The target was a DUF2147 domain-containing protein from Xanthocytophaga.

Target sequence: MKAIRFFSFLFLSLCTVLSYTASAQTANGDAIIGIYQNQDGDRKMEVYKQDNQYFGKLIWLKTQDGKVRPGDVVLKNLSYSSNQWKGKVYAPARNTEFPATIVMPDDNTLQITAKAGFMSRSKDWKRVTSTN

Starting antibody Fv (chains numbered sequentially, with H: and L: marking heavy- and light-chain residues and target residues left unprefixed): VH: EVQLVESGGGLIQPGGSLRLSCVVSGFTVSSYYMSWIRQAPGKGLEWVSVISNTGKIHYADSVKGRFTISRDSSQNTLYLQMNSLRAEDTAVYYCARFNKGFDAWGQGTLVTVSS VL: DIQMTQSPSPLSASVGDRVTITCQASQDIYGFLNWYQQKPGKAPKLLIHDADNLQAGVPSRFSGSGSGTDFTFTISSLQPEDIATYYCQQWKELPITFGGGTKVEIK

The predicted pose of the binder on its target:
Amino acid sequence: MKAIRFFSFLFLSLCTVLSYTASAQTANGDAIIGIYQNQDGDRKMEVYKQDNQYFGKLIWLKTQDGKVRPGDVVLKNLSYSSNQWKGKVYAPARNTEFPATIVMPDDNTLQITAKAGFMSRSKDWKRVTSTN
Amino acid sequence: EVQLVESGGGLIQPGGSLRLSCVVSGFTVSSYYMSWIRQAPGKGLEWVSVISNTGKIHYADSVKGRFTISRDSSQNTLYLQMNSLRAEDTAVYYCARFNKGFDAWGQGTLVTVSS
Amino acid sequence: DIQMTQSPSPLSASVGDRVTITCQASQDIYGFLNWYQQKPGKAPKLLIHDADNLQAGVPSRFSGSGSGTDFTFTISSLQPEDIATYYCQQWKELPITFGGGTKVEIK
């Protein structure tokens, strides 16, 4: 009976496990960092970490149409948990944010799923080595 | 040019079955959410079913278990299999593409369920 | 399910009049609201998506506004070719639901 109450140390182990999970979460979460190109090949995005969250900014556009620009932040406030990054995708042309979930089916692919109303849309971005 | 052409409507007795077809051109049927919407004579619009670009399917409660939406990417065609038809299923059936709204519609095909 | 209530229906107006149609959702749909025009014997035509975004090729006399539960569709100066039934439609969640329609007639 008192051994269960002495599981304050087990609760400290849970806090250690949570700390380890947060540390592993951060390490696994950093896998998203990099430069990616969309399926159409007309945009490149840099995914970076800030304040323990992940963001994506456009760094290159094949053509300038005035709707989007290099420097626009299009992935916002992504948090890593359970092999997923969750946050928002921002559509500058719509001036609107949508809930988004990102998974990496392999080390070089982002699968970004956005939900707008009843719809979900997924798009793949491929890791690249060049900003040009 | 985007086109959607429905066919397969007609007169059927209650309890009967019909299969509607919607041949699309100008886009790939599997690239968009595709839907059936119906309109009873003199009435408003009623959503019937949707199939997502990834193949997820949803139905209105009034047709669940009786109607089946499907598509064939090789023929660029959307289908609606309608079983156990009822008088209240009498309507013009539209095929429509959804992209932030139903932005492309067919001309519709009339289904009449009457004894 | 989200119910969409349109008013007025029907609506009679003169050429050149400002026409206003309202649509009320039974729960918050944010901005997931579309407007359609349907002429007799024709399929509906999408005019406005996401409450206030005109489709390409839609005349500028058509406009929409609102968010949450209360939405407004306006024809700034009614033309003879605008005789039609107008529907609102929510797409916040399934089932997709339409308003009952507003038939606009020239008096």
């Amino acid at each position: 009976m008192k051994a269960i109450r002495f599981f304050s140390f087990l609760f400290l182990s849970l806090c250690t496990v949570l700390s380890y999970t947060a540390s592993a979460q951060t390490a696994n979460g950093d896998a998203i960092i990099g430069i990616y190109q969309n399926q159409d090949g007309d945009r490149k995005m840099e995914v970076y970490k800030q304040d323990n969250q992940y963001f994506g900014k456009l760094i290159w556009l094949k053509t300038q149409d005035g709707k989007v620009r290099p420097g626009d932040v299009v992935l916002k406030n992504l948090s890593y948990s359970s092999n997923q990054w969750k946050g928002k995708v921002y559509a500058p042309a719509r001036n609107t944010e949508f809930p988004a979930t990102i998974v990496m089916p392999d080390d070089n692919t982002l699968q970004i799923t956005a939900k707008a109303g009843f719809m979900s849309r997924s798009k793949d971005w491929k890791r690249v080595t060049s900003t040009n | 040019e985007v086109q959607l052409v429905e066919s397969g409507g007609g007169l059927i007795q209650p309890g009967g079955s019909l299969r509607l077809s919607c041949v699309v051109s100008g886009f790939t049927v599997s690239s968009y959410y595709m839907s059936w919407i119906r309109q009873a004579p003199g009435k408003g619009l009623e959503w019937v079913s949707v199939i997502s670009n990834t193949g997820k399917i949803h139905y209105a409660d009034s047709v669940k278990g009786r109607f089946t939406i499907s598509r064939d990417s090789s023929q660029n065609t959307l289908y609606l299999q309608m079983n156990s038809l009822r008088a209240e299923d009498t309507a013009v059936y539209y095929c429509a593409r959804f992209n932030k709204g139903f932005d492309a519609w067919g001309q519709g095909t009339l289904v009449t369920v009457s004894s | 399910d989200i119910q969409m209530t349109q008013s007025p229906s029907p609506l009679s107006a003169s050429v050149g009049d400002r026409v206003t149609i309202t649509c009320q959702a039974s729960q918050d749909i944010y901005g997931f609201l579309n407007w359609y025009q349907q002429k007799p014997g024709k399929a509906p035509k999408l005019l406005i998506h996401d409450a206030d975004n005109l489709q390409a090729g839609v005349p500028s006399r058509f406009s929409g506004s609102g968010s949450g539960t209360d939405f407004t569709f306006t024809i700034s100066s009614l033309q003879p070719e605008d005789i039609a039934t107008y529907y609102c439609q929510q797409w916040k969640e399934l089932p997709i639901t339409f308003g009952g329609g507003t038939k606009v007639e020239i008096k």

All structures and binding effects described here were predicted computationally rather than measured.

## Trial 1: L:G31F and L:Q55E

The mutations L:G31F and L:Q55E together gave a higher predicted affinity than the starting design. In CDR-L1, glycine had made no stable contact, whereas the new phenylalanine lay against R94, T96 and F98 of the target. In CDR-L2, the salt bridge to R94 passed from L:D50 to L:D52, with L:D50 forming a backbone hydrogen bond to that residue instead. H:N99 also gained a hydrogen bond to R121.

Position L:55 had no steady contact before or after, so burial of the new ring was the likelier cause, although the two mutations were not separated. The double mutant became the current lead.

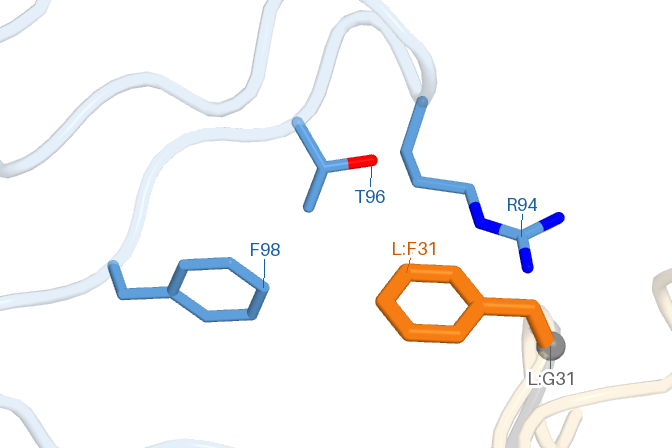
L:G31F, with the old binder laid onto the new pose, showing the old side chain in gray, the new one in orange and target residues R94, T96 and F98 in blue. Only one of the repeated predictions is pictured each time, with dashes for its possible hydrogen bonds; the text counts only contacts that most of the models share.

## Trial 2: L:D50E

With L:D50E, the Fv was predicted to bind more tightly than the current lead. Glutamate retained the charge and the backbone hydrogen bond to R94, while H:K100 ceased to pack against R121. A longer acidic side chain may have sat more favorably near the target's arginines, but the contacts did not explain the gain. The mutation was carried forward.

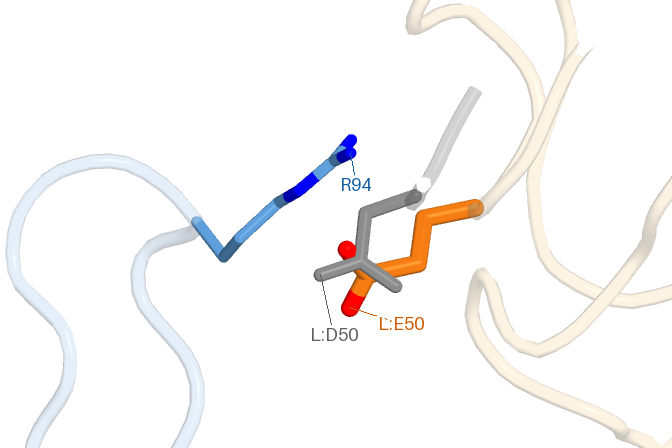
L:D50E beside target residue R94.

## Trial 3: L:F32W and L:D52E

Combining L:F32W with L:D52E lowered the predicted affinity. Tryptophan covered F98, A116 and G117 just as phenylalanine had, and glutamate preserved the salt bridge to R94. The unchanged contacts offered no explanation, though either larger side chain might have fitted less comfortably. Neither mutation was kept.

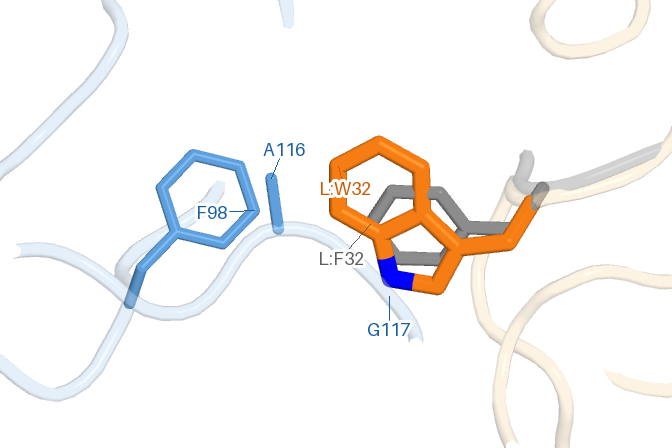
L:F32W with target residues F98, A116 and G117.

## Trial 4: H:K100P

The CDR-H3 mutation H:K100P left the predicted affinity essentially unchanged. Lysine and proline alike only grazed M119 and R121, which suggested that this side chain contributed little. A new salt bridge between L:E50 and R94 brought no net benefit, and the current lead was retained.

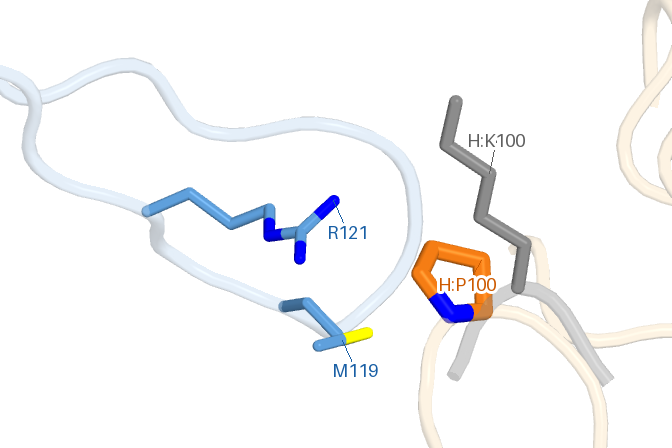
H:K100P near target residues M119 and R121.

## Trial 5: L:K92P

When L:K92P was introduced into CDR-L3, the modelled interface deteriorated. Proline kept this position's main-chain hydrogen bond with F118, but the neighboring L:W91 lost its own. Packing of H:F98 against F118, and of L:F32 against G117, also disappeared.

Proline restricts backbone geometry and may have distorted the way the loop held F118. New contacts to R121 from H:K100 and L:E50, and to A116 from L:W91, apparently did not compensate, and the mutation was dropped.

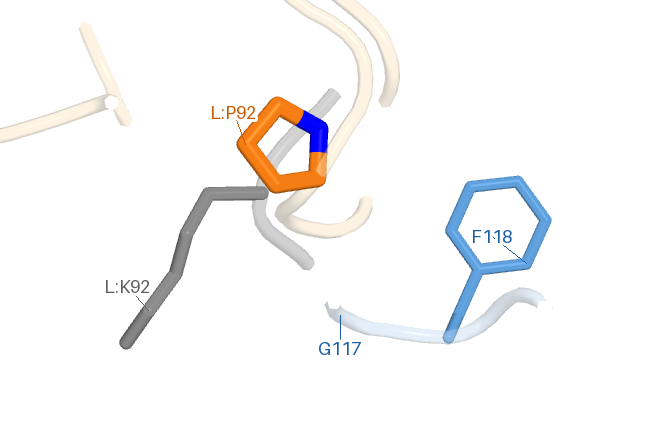
L:K92P with target residues G117 and F118.

## Trial 6: H:Y33H and L:F31I

The variant carrying H:Y33H and L:F31I was predicted to bind far more weakly. In CDR-H1, histidine still rested against F118 and M119 but lacked the tyrosine's hydrogen bond to the S120 backbone. Isoleucine maintained contact with R94 and T96 but not with F98. Each shorter side chain thus seemed to fall short of a partner, although their shares of the loss could not be separated. The current lead stood.

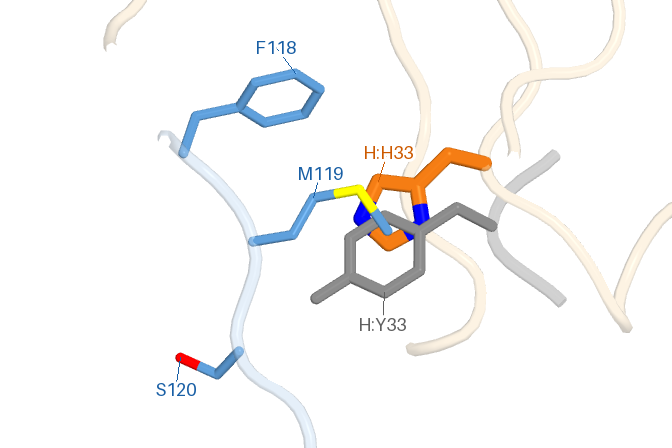
H:Y33H with target residues F118, M119 and S120.

## Trial 7: L:W91R

Predicted affinity was lower after L:W91R. Arginine preserved the packing and main-chain hydrogen bond with F118 and added a hydrogen bond to the A116 backbone, but it gave up the contact with M119. A broad indole ring probably suited this nonpolar loop better than a flexible, charged side chain that is costly to bury. Tryptophan was retained.

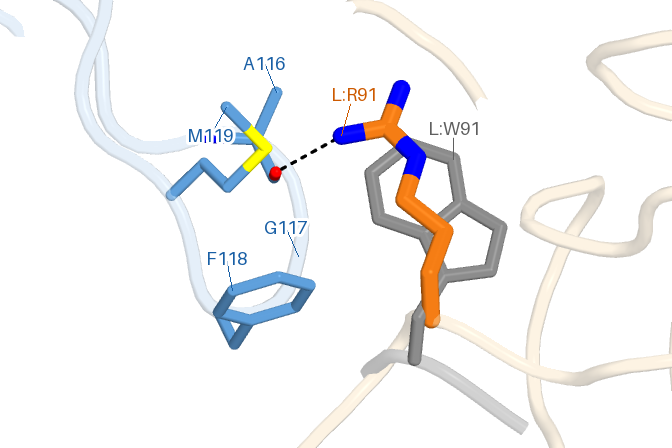
L:W91R alongside target residues A116, G117, F118 and M119.

## Trial 8: L:F31D, L:F32N and L:L94I

Together, L:F31D, L:F32N and L:L94I caused the modelled interface to deteriorate. Aspartate merely brushed T96, where phenylalanine had spanned R94, T96 and F98. Asparagine exchanged packing against F98, A116 and G117 for a hydrogen bond to the G117 backbone, while isoleucine stayed against F118.

Around R94, the salt bridge moved from L:D52 to L:E50, the backbone hydrogen bond was lost, and the like charge of H:K100 drew close. L:W91 also shifted from M119 to A116. The loss of nonpolar surface in CDR-L1 was a plausible cause, though not an isolated one, and the variant was discarded.

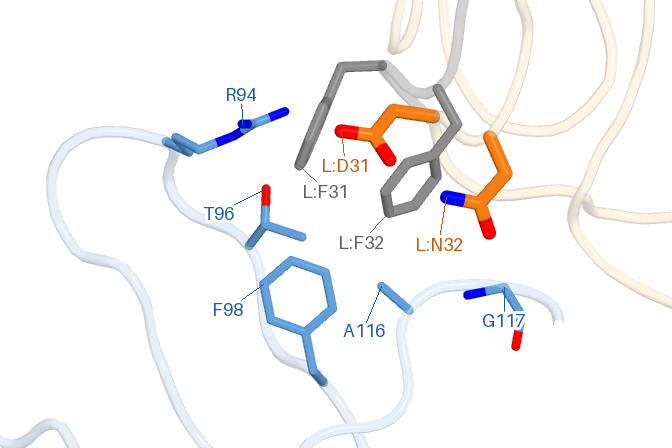
L:F32N and L:F31D with target residues R94, T96, F98, A116 and G117.

## Trial 9: L:F31K

With L:F31K alone, the design was predicted to bind more weakly. Lysine found no lasting partner on the surface that the ring had covered. R94 also lost its hydrogen bond with L:E50 and its salt bridge with L:D52, and now lay near the positive H:K100. The phenylalanine therefore appeared both to supply packing and to support the polar contacts beside it, and it remained in the current lead.

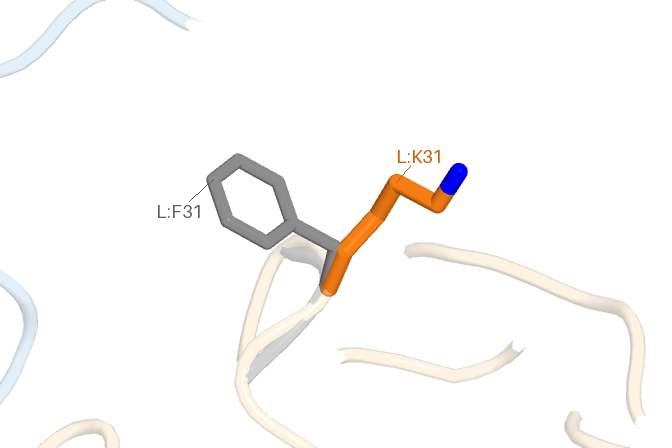
L:F31K, with the old binder laid onto the new pose and no target residue close enough to be drawn.

## Trial 10: H:Y33N and L:L94F

Pairing H:Y33N with L:L94F produced a much lower predicted affinity. Asparagine scarcely reached F118 and M119 and made no hydrogen bond to S120. Phenylalanine at L:94 contacted F118 as leucine had, and L:Y30 gained packing against T96. As in trial 6, a large loss accompanied the removal of H:Y33, which implicated the tyrosine, although a second mutation was present on both occasions. The pair was not adopted.

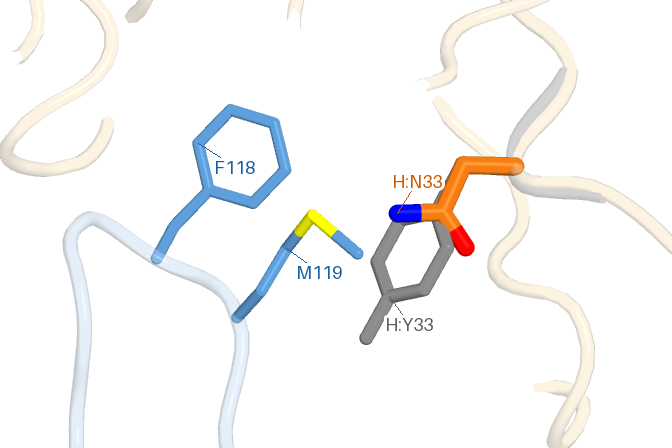
H:Y33N with target residues F118 and M119, the old binder laid onto the new pose.

## Trial 11: H:F98I, L:D52K and L:K92L

The combination of H:F98I, L:D52K and L:K92L was predicted to bind much more weakly. The variant could not be placed reliably on the target, so its contacts were unknown. In the current lead, H:F98 lay against F118 and M119, L:D52 paired with R94, and L:K92 shared a main-chain hydrogen bond with F118. Charge reversal beside R94 and removal of an aromatic ring were both possible causes, but neither could be confirmed. None of the mutations was carried forward.

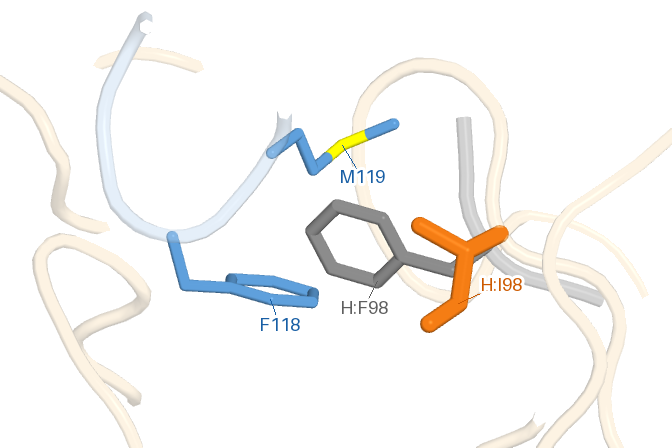
H:F98I with target residues F118 and M119, the variant laid onto the earlier design's pose.

## Trial 12: H:F98Y

H:F98Y made no appreciable difference to predicted affinity. Tyrosine met F118 and M119 as phenylalanine had, suggesting that the site tolerated an added hydroxyl on the ring. Elsewhere, H:N99 gained a backbone hydrogen bond to R121 and L:E50 a salt bridge to R94, while L:W91 lost its packing against M119. These changes may have offset one another, and the current lead was kept.

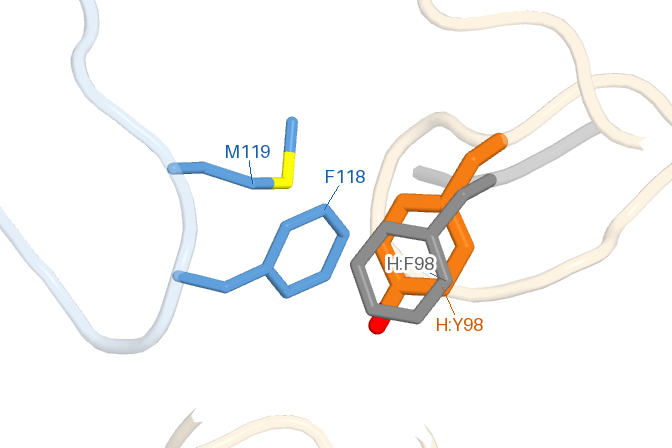
H:F98Y against target residues F118 and M119.

## Trial 13: L:F31T

Under L:F31T, the modelled interface deteriorated. Threonine made no persistent contact in place of the ring's packing on R94, T96 and F98. L:F32 also came away from F98, and the bonds from L:E50 and L:D52 to R94 were lost. Because a neutral residue reproduced much of the effect of lysine, the missing ring explained both results better than charge repulsion alone. The mutation was set aside.

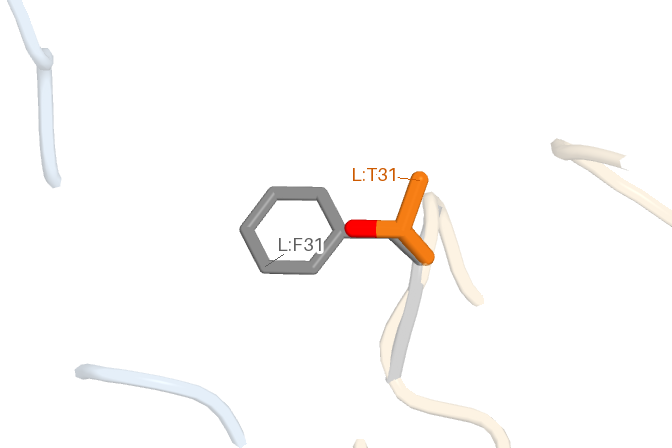
L:F31T, with the old binder laid onto the new pose and no target residue near enough to be shown.

## Trial 14: L:Y30I, L:F32L and L:N53V

With L:Y30I, L:F32L and L:N53V, the modelled interface improved. Tyrosine at L:30 had only skimmed T96, whereas isoleucine packed against F98. Leucine at L:32 relinquished F98 and made only slight contact with A116 and G117, while L:W91 gained packing against A116. Position L:53 remained at the fringe of R94.

Nonpolar contact was thus redistributed, perhaps into a better fit around L:F31. No single mutation could be credited, but an aromatic residue at L:32 was evidently dispensable in this setting. The triple mutant became the current lead.

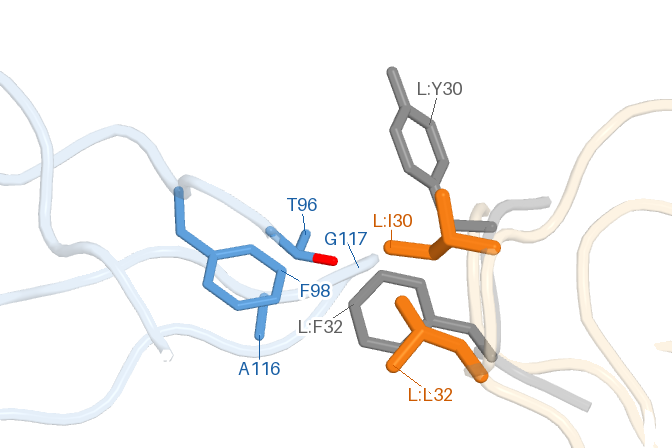
L:F32L and L:Y30I with target residues T96, F98, A116 and G117.

## Trial 15: L:F31G and L:E50D

Restoring the starting residues through L:F31G and L:E50D sharply lowered the predicted affinity. Glycine lost the packing against R94, T96 and F98, although L:I30 now reached T96. Aspartate kept the backbone hydrogen bond to R94. The contacts pointed to the missing ring, but trial 2 suggested that shortening the acid also contributed. The reversions were not kept.

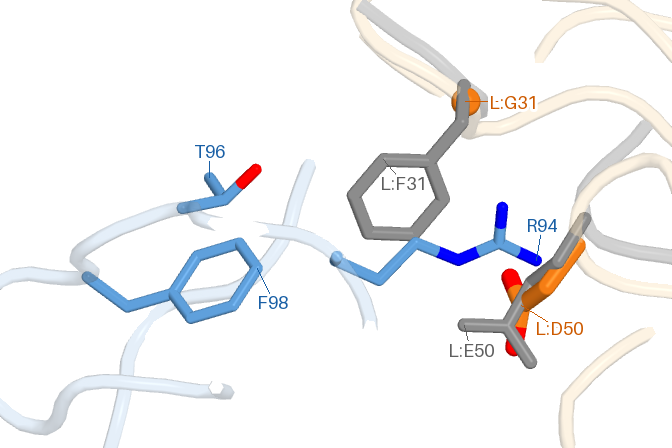
L:F31G and L:E50D with target residues R94, T96 and F98.

## The final design and the target's preferences

The best design overall came from trial 14 and carried L:Y30I, L:G31F, L:F32L, L:D50E, L:N53V and L:Q55E, with the heavy chain unchanged. It was predicted to bind far more tightly than the starting Fv, and its interface was modelled with moderate confidence.

Final sequences: VH: EVQLVESGGGLIQPGGSLRLSCVVSGFTVSSYYMSWIRQAPGKGLEWVSVISNTGKIHYADSVKGRFTISRDSSQNTLYLQMNSLRAEDTAVYYCARFNKGFDAWGQGTLVTVSS VL: DIQMTQSPSPLSASVGDRVTITCQASQDIIFLLNWYQQKPGKAPKLLIHEADVLEAGVPSRFSGSGSGTDFTFTISSLQPEDIATYYCQQWKELPITFGGGTKVEIK

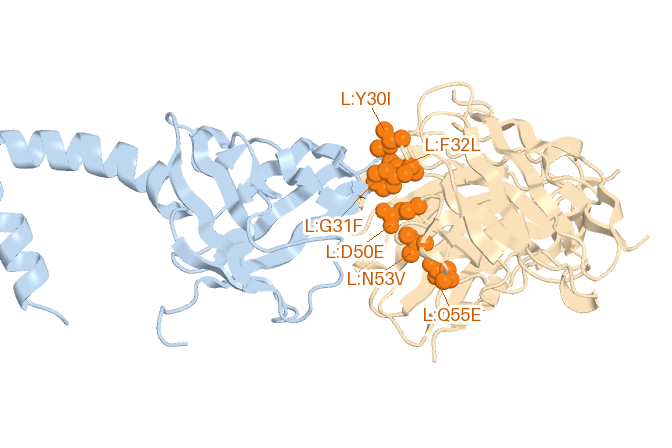
The final complex, with the target in pale blue, the binder in pale orange and the side chains that differ from the start as orange spheres.

The predictions favored an aromatic and aliphatic enclosure for the target's F118 and M119. This comprised tyrosine at H:33, which also bonded to the S120 backbone, phenylalanine or tyrosine at H:98, tryptophan at L:91, and the nonpolar L:L94 and L:I96. Main-chain hydrogen bonds from L:91 and L:92 held F118, and H:N99 bonded to R121 nearby.

At the patch formed by R94, T96 and F98, the predictions favored phenylalanine at L:31, flanked in the best combination by aliphatic residues at L:30 and L:32, with the acidic L:E50 and L:D52 engaging R94. They disfavored small, polar or charged residues at L:31, arginine at L:91 and proline at L:92. Shorter residues at H:33 and a positive charge at L:52 also appeared best avoided, although these were tested only alongside other mutations. Added polar contacts generally did not recover the predicted affinity lost when packing at either patch was given up.